The binder, a nanobody, covers a compact patch near the end of the target, an AraC family transcriptional regulator from Bacteria. The patch joins helical faces and loops, mixing aromatic, charged and small polar side chains. Structures and binding outcomes alike are computed here, not observed.

Target sequence: MILLFCEIMRQYKDRQIFAGRRDIRQIMEILDYIEKNCLSITLKSTADHFGFHPNYLSSYIKKSTGQSFKELIIMQKMCQACFYLTNTEMPVYEIAEKIGYDNLGFFYKEFEKLYHMTPQTYRQLKI

Starting nanobody, the first baseline: QVQLQESGGGLVQPGGSLRLSCAASGLTVSTATASWYRQAPGKERELVATTSAKTGITQYADSVKGRFTISRDNAKNTVSLQMNSLKPEDTAVYYCNLIVIRDDNVYEYWGQGTQVTVSS

Predicted complex (target, then binder):
């Protein structure tokens, strides 16, 4: 799945992150795994899944994408939030819970960091 | 007790300008994500402009880009909307909206609105 990859490109606007990588398929497999499992995985469990040491996986992800494992998890959750905001009438607090946030204020802060507006404002924006 | 009071609305000719102001009491506007919304008769309320407390980045609806400017004045504890090159389709009630995140809680505040009418 390429949604997380597209979001990385949008947030960084620096295509050189991937340009020097000879094994683009491996990072794409890792990103696809993160996209599909973001609510249930840790760095360690992901490293175990791919047969890596956690330190190696952490460095590889950062070098390949410019993001930490934690940042990728947050980005994927925020992408899912945007889907619910634009395609459903689900209350914002329910969206936050569905993507694994038990604290609404923390969800608002993370969302605003990425999209520069609150989730409620995002839902009401017409371009 | 938080209160928002909009001012600066009125009747203006097409091509004219108005400056809306939103005075806040009971909170500090520098900590709030501030937005202006508008609602024309028979239409849904729509976002006009927003400025993030977290990032400082400002965004506008396409219909007002290049004509409207949202700003803060922290000394006066106000949020303003400068509206230039006004058109009849800008006629609406304009509402100030502030969202504050404090101690992991989200607080949203609305003003009562100010009428803007663009007519020859």

Numbering runs sequentially along each chain, not by an antibody scheme. On the target, Y108, K109, E112 and K113 lie on one helical stretch, H116 to T118 form a loop, and T121, Q124 and L125 follow on the next helix. N103 to G105 border the patch. In the binder, CDR1 and CDR2 mostly face E112, the loop and T121, with framework residues Y37 and L47 beside them. CDR3 reaches Y108 and the N103 edge.

## Trial 1: A53N, I101H, D104L

From what the model says, A53N, I101H and D104L together likely diminish binding by a wide margin, so the baseline stays. Before the swaps, A53 in CDR2 bonds through its backbone to target E112. In CDR3, I101 rests against G105, Y108 and K109, while D104 hydrogen-bonds to N103. The model cannot place the variant with confidence, so its new contacts are unknown. Replacing charged D104 with nonpolar leucine probably forfeits the bond to N103, but the trial cannot divide the blame.

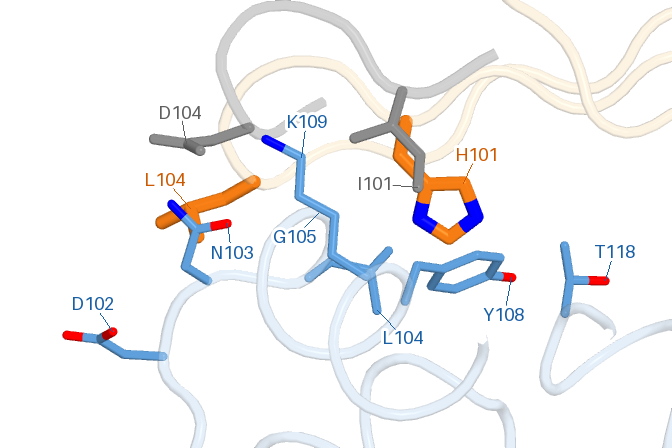
I101H and D104L (orange) over the old side chains (gray), laid onto the earlier pose, with target residues (blue) including N103, G105, Y108 and K109. Each close-up shows one of several predicted models, with close polar atoms joined by dashes; some don't hold up in repeat predictions, and the text doesn't count them.

## Trial 2: S52K

The effect of S52K on target engagement is predicted to be a large reduction relative to the baseline, which is kept. S52 in CDR2 is a small residue that hydrogen-bonds to target E112 and touches H116. The lysine variant has no reliable modelled placement. Its positive charge might be expected to suit E112, so the likelier problem is size: a long side chain replaces a very short one.

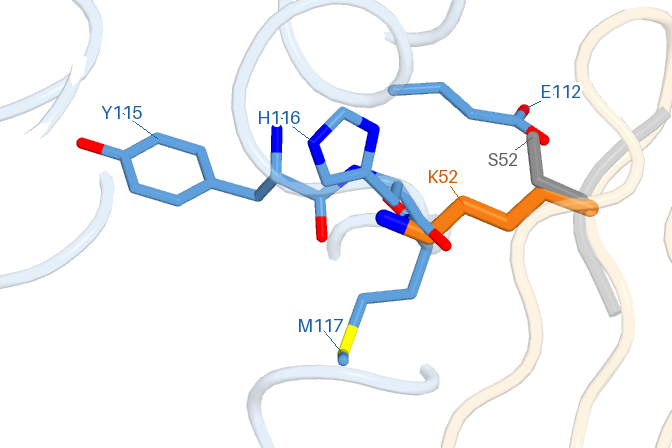
S52K laid onto the earlier pose, near target residues E112, Y115, H116 and M117.

## Trial 3: K54T, I101M, N105S

Versus the baseline, the combined swaps K54T, I101M and N105S are predicted to bind better, and all three are carried forward. In CDR2, K54 only rests against target E112; T54 hydrogen-bonds to it through both side chain and backbone, and also meets K113. In CDR3, M101 keeps Y108 and K109, gives up G105 and adds E112. S105 makes only slight contact with G105. Threonine's small polar side chain plausibly suits this charged stretch, though the gain belongs to the set. It comes despite losses elsewhere, including A53's backbone bond to E112.

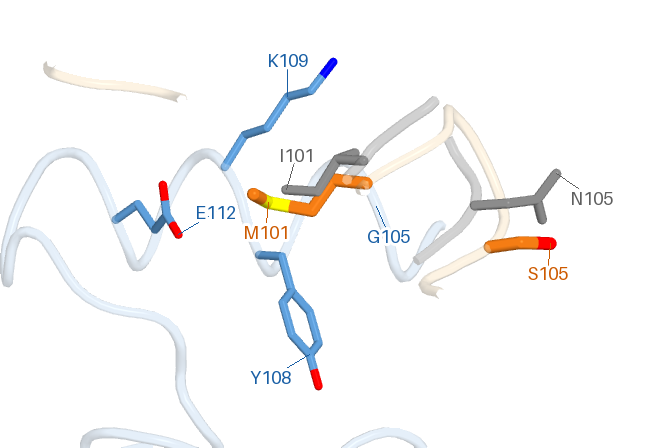
I101M and N105S near target residues G105, Y108, K109 and E112.

## Trial 4: S35D, R102D, Y107P

From what the model says, S35D, R102D and Y107P together likely enhance binding, and they join the baseline. S35 in CDR1 makes only faint contact with target T121, whereas D35 hydrogen-bonds to it. In CDR3, R102 gives up a light touch on G105 and F106, and position 107 has no lasting target contact before or after. The clearest local change is therefore at 35, where a more strongly polar side chain meets a polar threonine, but the trial does not isolate it.

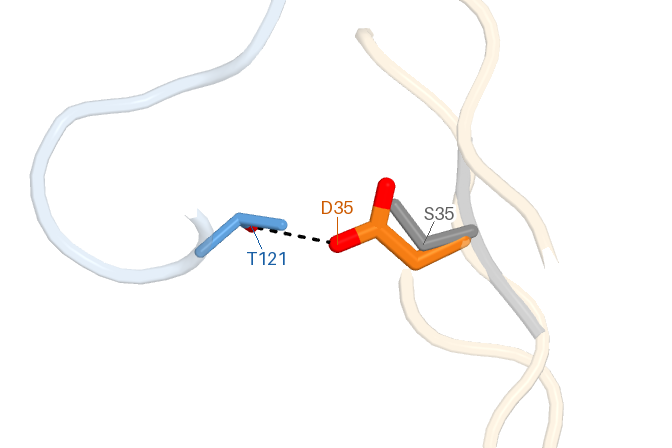
S35D beside target residue T121.

## Trial 5: Q59F

The effect of Q59F on target engagement is predicted to be a reduction relative to the baseline, which is retained. Q59 in CDR2 uses its side chain to hydrogen-bond to the backbone of target Y115 and H116. F59 rests against M117 instead. Phenylalanine's side chain cannot hydrogen-bond in this way, and its new nonpolar contact apparently does not compensate.

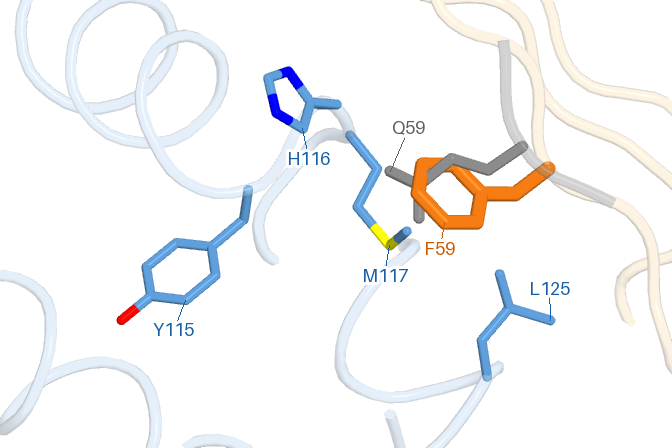
Q59F near target residues Y115, H116, M117 and L125.

## Trial 6: I57L

Versus the baseline, I57L is predicted to bind worse, and isoleucine is kept. Both versions of this CDR2 residue rest against target H116. The differences appear at its neighbors: Q59 loses its bonds to the backbone of Y115 and H116, and I99 loses T118. The two side chains are alike in size and polarity, so simple chemistry does not explain the result; a change in shape may disturb the surroundings.

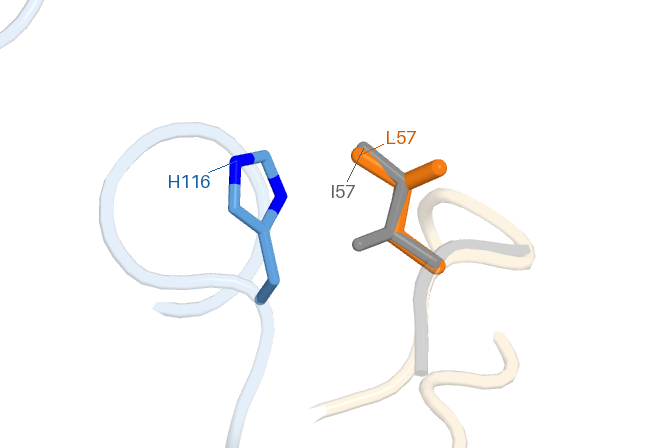
I57L against target residue H116.

## Trial 7: T50G

From what the model says, T50G likely diminishes binding by a wide margin, and the baseline is unchanged. T50 in CDR2 lightly touches target H116, M117 and T121; G50 keeps no lasting contact. Nearby, S52 and T55 lose H116, and Q59 loses the backbone of Y115. New contacts arise in CDR3, including a salt bridge from D102 to K109, yet the prediction still falls. Glycine has no side chain to fill the space, which probably matters more than T50's light contacts suggest.

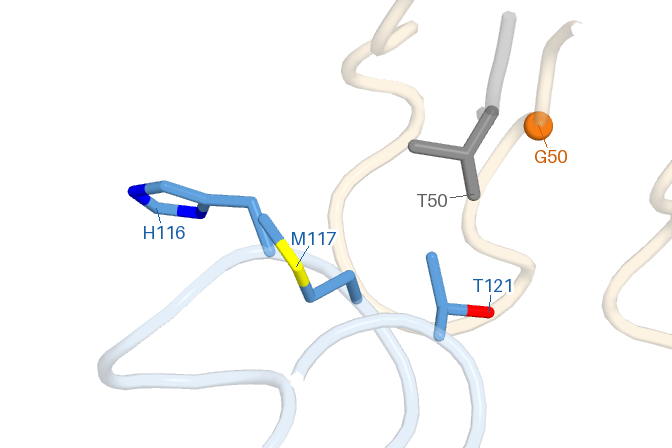
T50G near target residues H116, M117 and T121.

## Trial 8: I99Q

The effect of I99Q on target engagement is predicted to be an improvement relative to the baseline, and Q99 is carried forward. I99 in CDR3 merely rests against target T118. Q99 keeps that contact and hydrogen-bonds to both T118 and T121. D35 also settles against T121, and M101 reaches T118. A polar side chain plausibly suits this pair of threonines better than a nonpolar one.

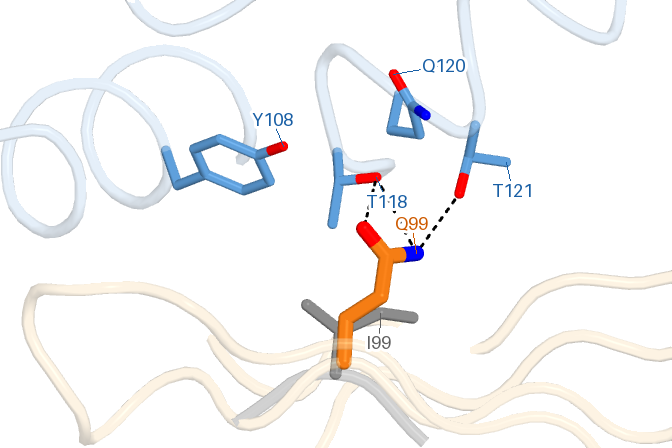
I99Q near target residues Y108, T118, Q120 and T121.

## Trial 9: Q99L, M101V, D102E

Versus the baseline, Q99L, M101V and D102E together are predicted to bind far worse, and none is kept. L99 loses both hydrogen bonds to target T118 and T121, though it gains Y108. V101 touches G105 but gives up E112 and T118, while E102 only grazes G105. T54 also loses its backbone bond to E112. Leucine's inability to replace glutamine's hydrogen bonds is a likely contributor, but the three effects cannot be separated.

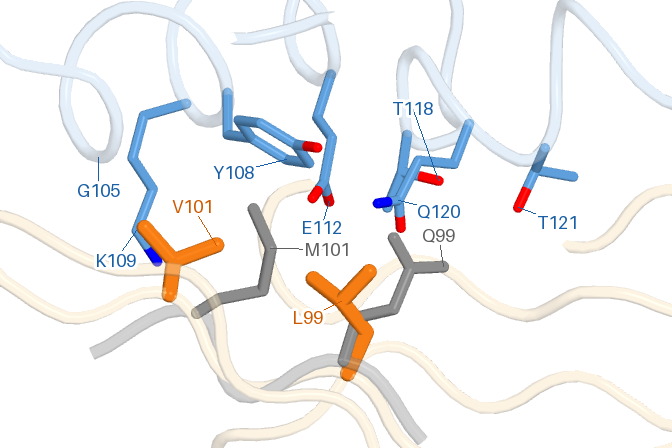
Q99L and M101V, from the variant that also carries D102E, near target residues including Y108, E112, T118 and T121.

## Trial 10: T54V, Q99L, M101V

From what the model says, T54V, Q99L and M101V together likely diminish binding by a wide margin, leaving the baseline in place. Q99L and M101V repeat the contact changes of the previous trial. V54 still rests against target E112 and K113 but loses both hydrogen bonds to E112, along with contact to K109. D104 also loses its bonds to N103 and G105. Less polarity at 54 and 99 fits the decline, though no single swap can be blamed.

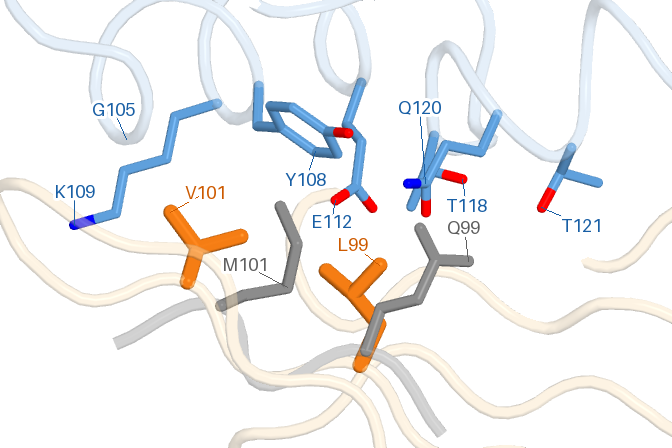
Q99L and M101V, from the variant that also carries T54V, near target residues including G105, Y108, T118 and T121.

## Trial 11: D35L, T54D, M101N

The effect of D35L, T54D and M101N on target engagement is predicted to be a large reduction relative to the baseline, which stands. In that baseline, D35 hydrogen-bonds to target T121, T54 bonds to E112, and M101 spans Y108, K109, E112 and T118. The variant has no trustworthy modelled placement. T54D sets a negative charge near negative E112, a plausible source of repulsion, but the other two swaps may also contribute.

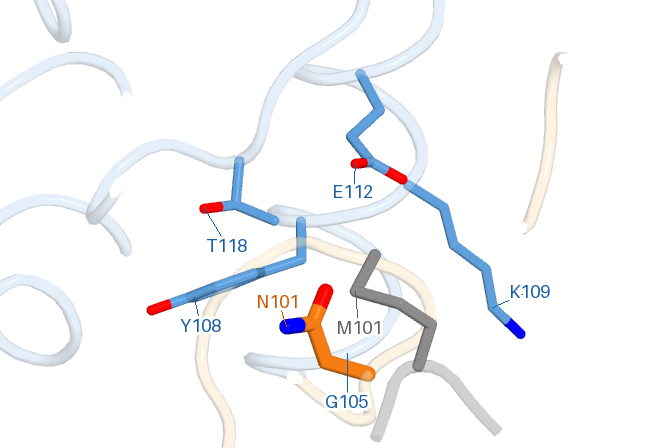
M101N laid onto the earlier pose, near target residues G105, Y108, K109, E112 and T118.

## Trial 12: T54D

Versus the baseline, T54D alone is predicted to bind far worse, so T54 remains. D54 still touches target E112 but loses both hydrogen bonds to it and the contacts with K109 and K113. M101 loses T118, and D104 loses its backbone bond to G105. Like charges at D54 and E112 offer a likely reason, and the nearby lysines evidently do not offset it in the model.

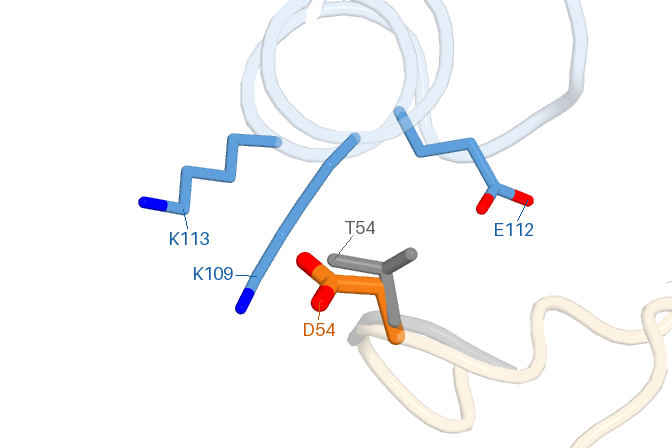
T54D near target residues K109, E112 and K113.

## Trial 13: T50Y, M101N, D104S

From what the model says, T50Y, M101N and D104S together likely diminish binding by a wide margin, and the baseline holds. There, T50 rests against target M117 and T121, M101 covers Y108 through T118, and D104 bonds to N103 and G105. The variant cannot be placed confidently. Tyrosine is much bulkier than threonine and asparagine more polar than methionine, so either could disrupt the fit; the trial does not say which does.

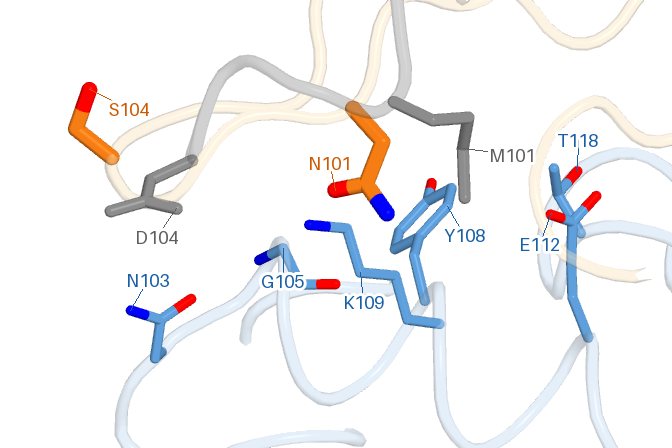
M101N and D104S laid onto the earlier pose, near target residues including N103, G105, Y108 and E112.

## Trial 14: V106T

The effect of V106T on target engagement is predicted to be a large reduction relative to the baseline, which keeps V106. T106 in CDR3 still rests against target L104 and Y108, and even gains a hydrogen bond to Y108. However, D104 loses its bonds to N103 and G105. Threonine is close to valine in size but more polar, so this spot probably favors a nonpolar side chain, although the direct contacts alone would not predict so large a drop.

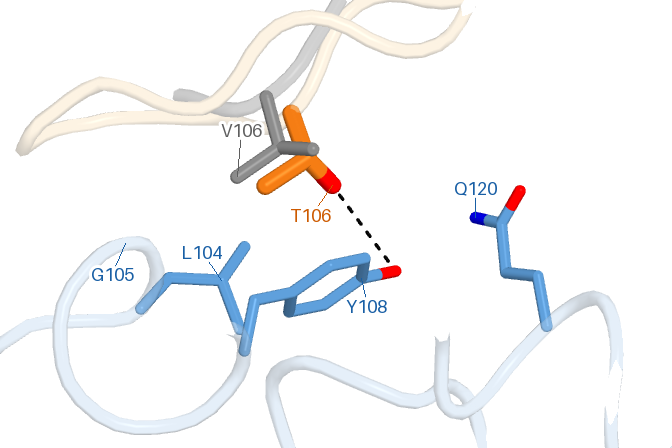
V106T near target residues L104, G105, Y108 and Q120.

## Trial 15: T54V, M101I, V106A

Versus the baseline, T54V, M101I and V106A together are predicted to bind worse, and the baseline stays. V54 loses its hydrogen bonds to target E112. I101 regains G105 but gives up K109, E112 and T118, while A106 keeps Y108 and loses L104. D104 also loses its bonds to N103 and G105. Alanine's smaller side chain plausibly explains the lost L104 contact, but the overall decline is shared among the swaps.

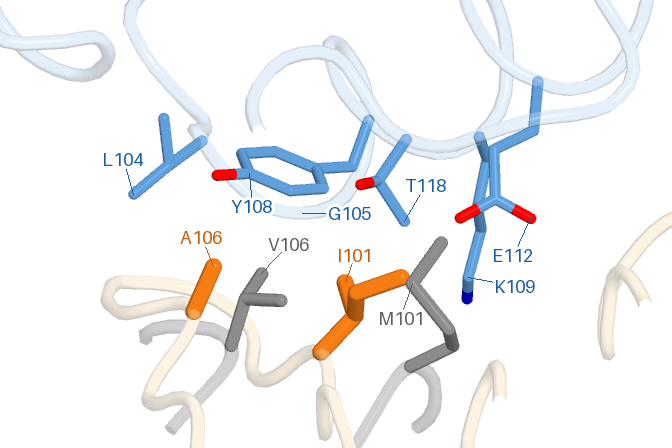
M101I and V106A near target residues including L104, G105, Y108 and E112.

## Trial 16: D35S

From what the model says, D35S likely diminishes binding, so D35 is retained. S35 only brushes target T121, without the hydrogen bond that D35 makes. Y37 picks up a bond to T121, but Q59 loses the backbone of H116 and M101 loses T118. Serine is smaller and uncharged, which probably leaves it less able to engage T121.

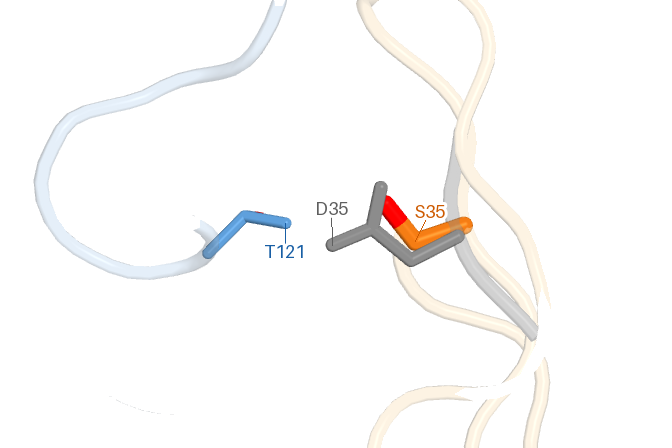
D35S beside target residue T121.

## The best design

The best design is the one from trial 8, carrying S35D, K54T, I99Q, I101M, R102D, N105S and Y107P. It is predicted to bind far better than the starting nanobody, with moderate confidence in the modelled interface.

Final sequence: QVQLQESGGGLVQPGGSLRLSCAASGLTVSTATADWYRQAPGKERELVATTSATTGITQYADSVKGRFTISRDNAKNTVSLQMNSLKPEDTAVYYCNLQVMDDDSVPEYWGQGTQVTVSS

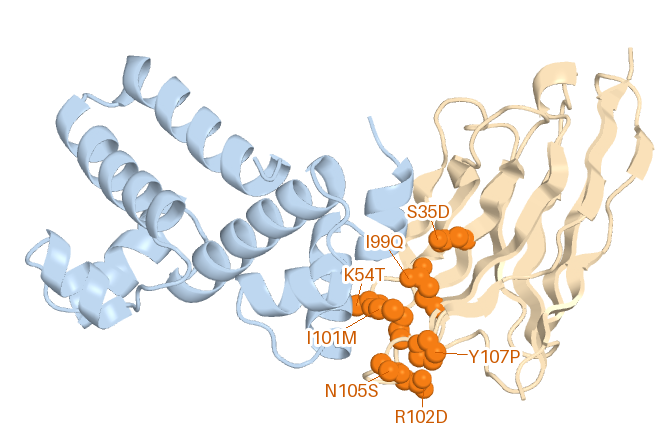
The whole final complex, with the target in pale blue, the binder in pale orange and the side chains changed from the start as orange spheres.

## What this target wants from a binder

The predictions favor polar side chains around T118 and T121. D35 is supported by its own reversal to serine, and Q99 by a single swap from isoleucine. Q59 should keep its hydrogen bonds to the loop backbone.

Beside E112, they favor small polar residues: S52, and T54 with its paired bonds. Aspartate at 54 is best avoided, as is lysine at 52; valine at 54 fares poorly only in combinations. T50 appears to need a modest side chain, since glycine fails alone and tyrosine fails within a set. I57 is preferred to leucine, for reasons the contacts leave open.

Against Y108 and its neighbors, a nonpolar CDR3 surface looks best. Methionine at 101 has the broadest reach, but every test there came with other swaps. V106 is better supported, because threonine alone is predicted to be far worse. D104 links the binder to N103 and G105 and seems worth keeping, although its replacements were never tested alone.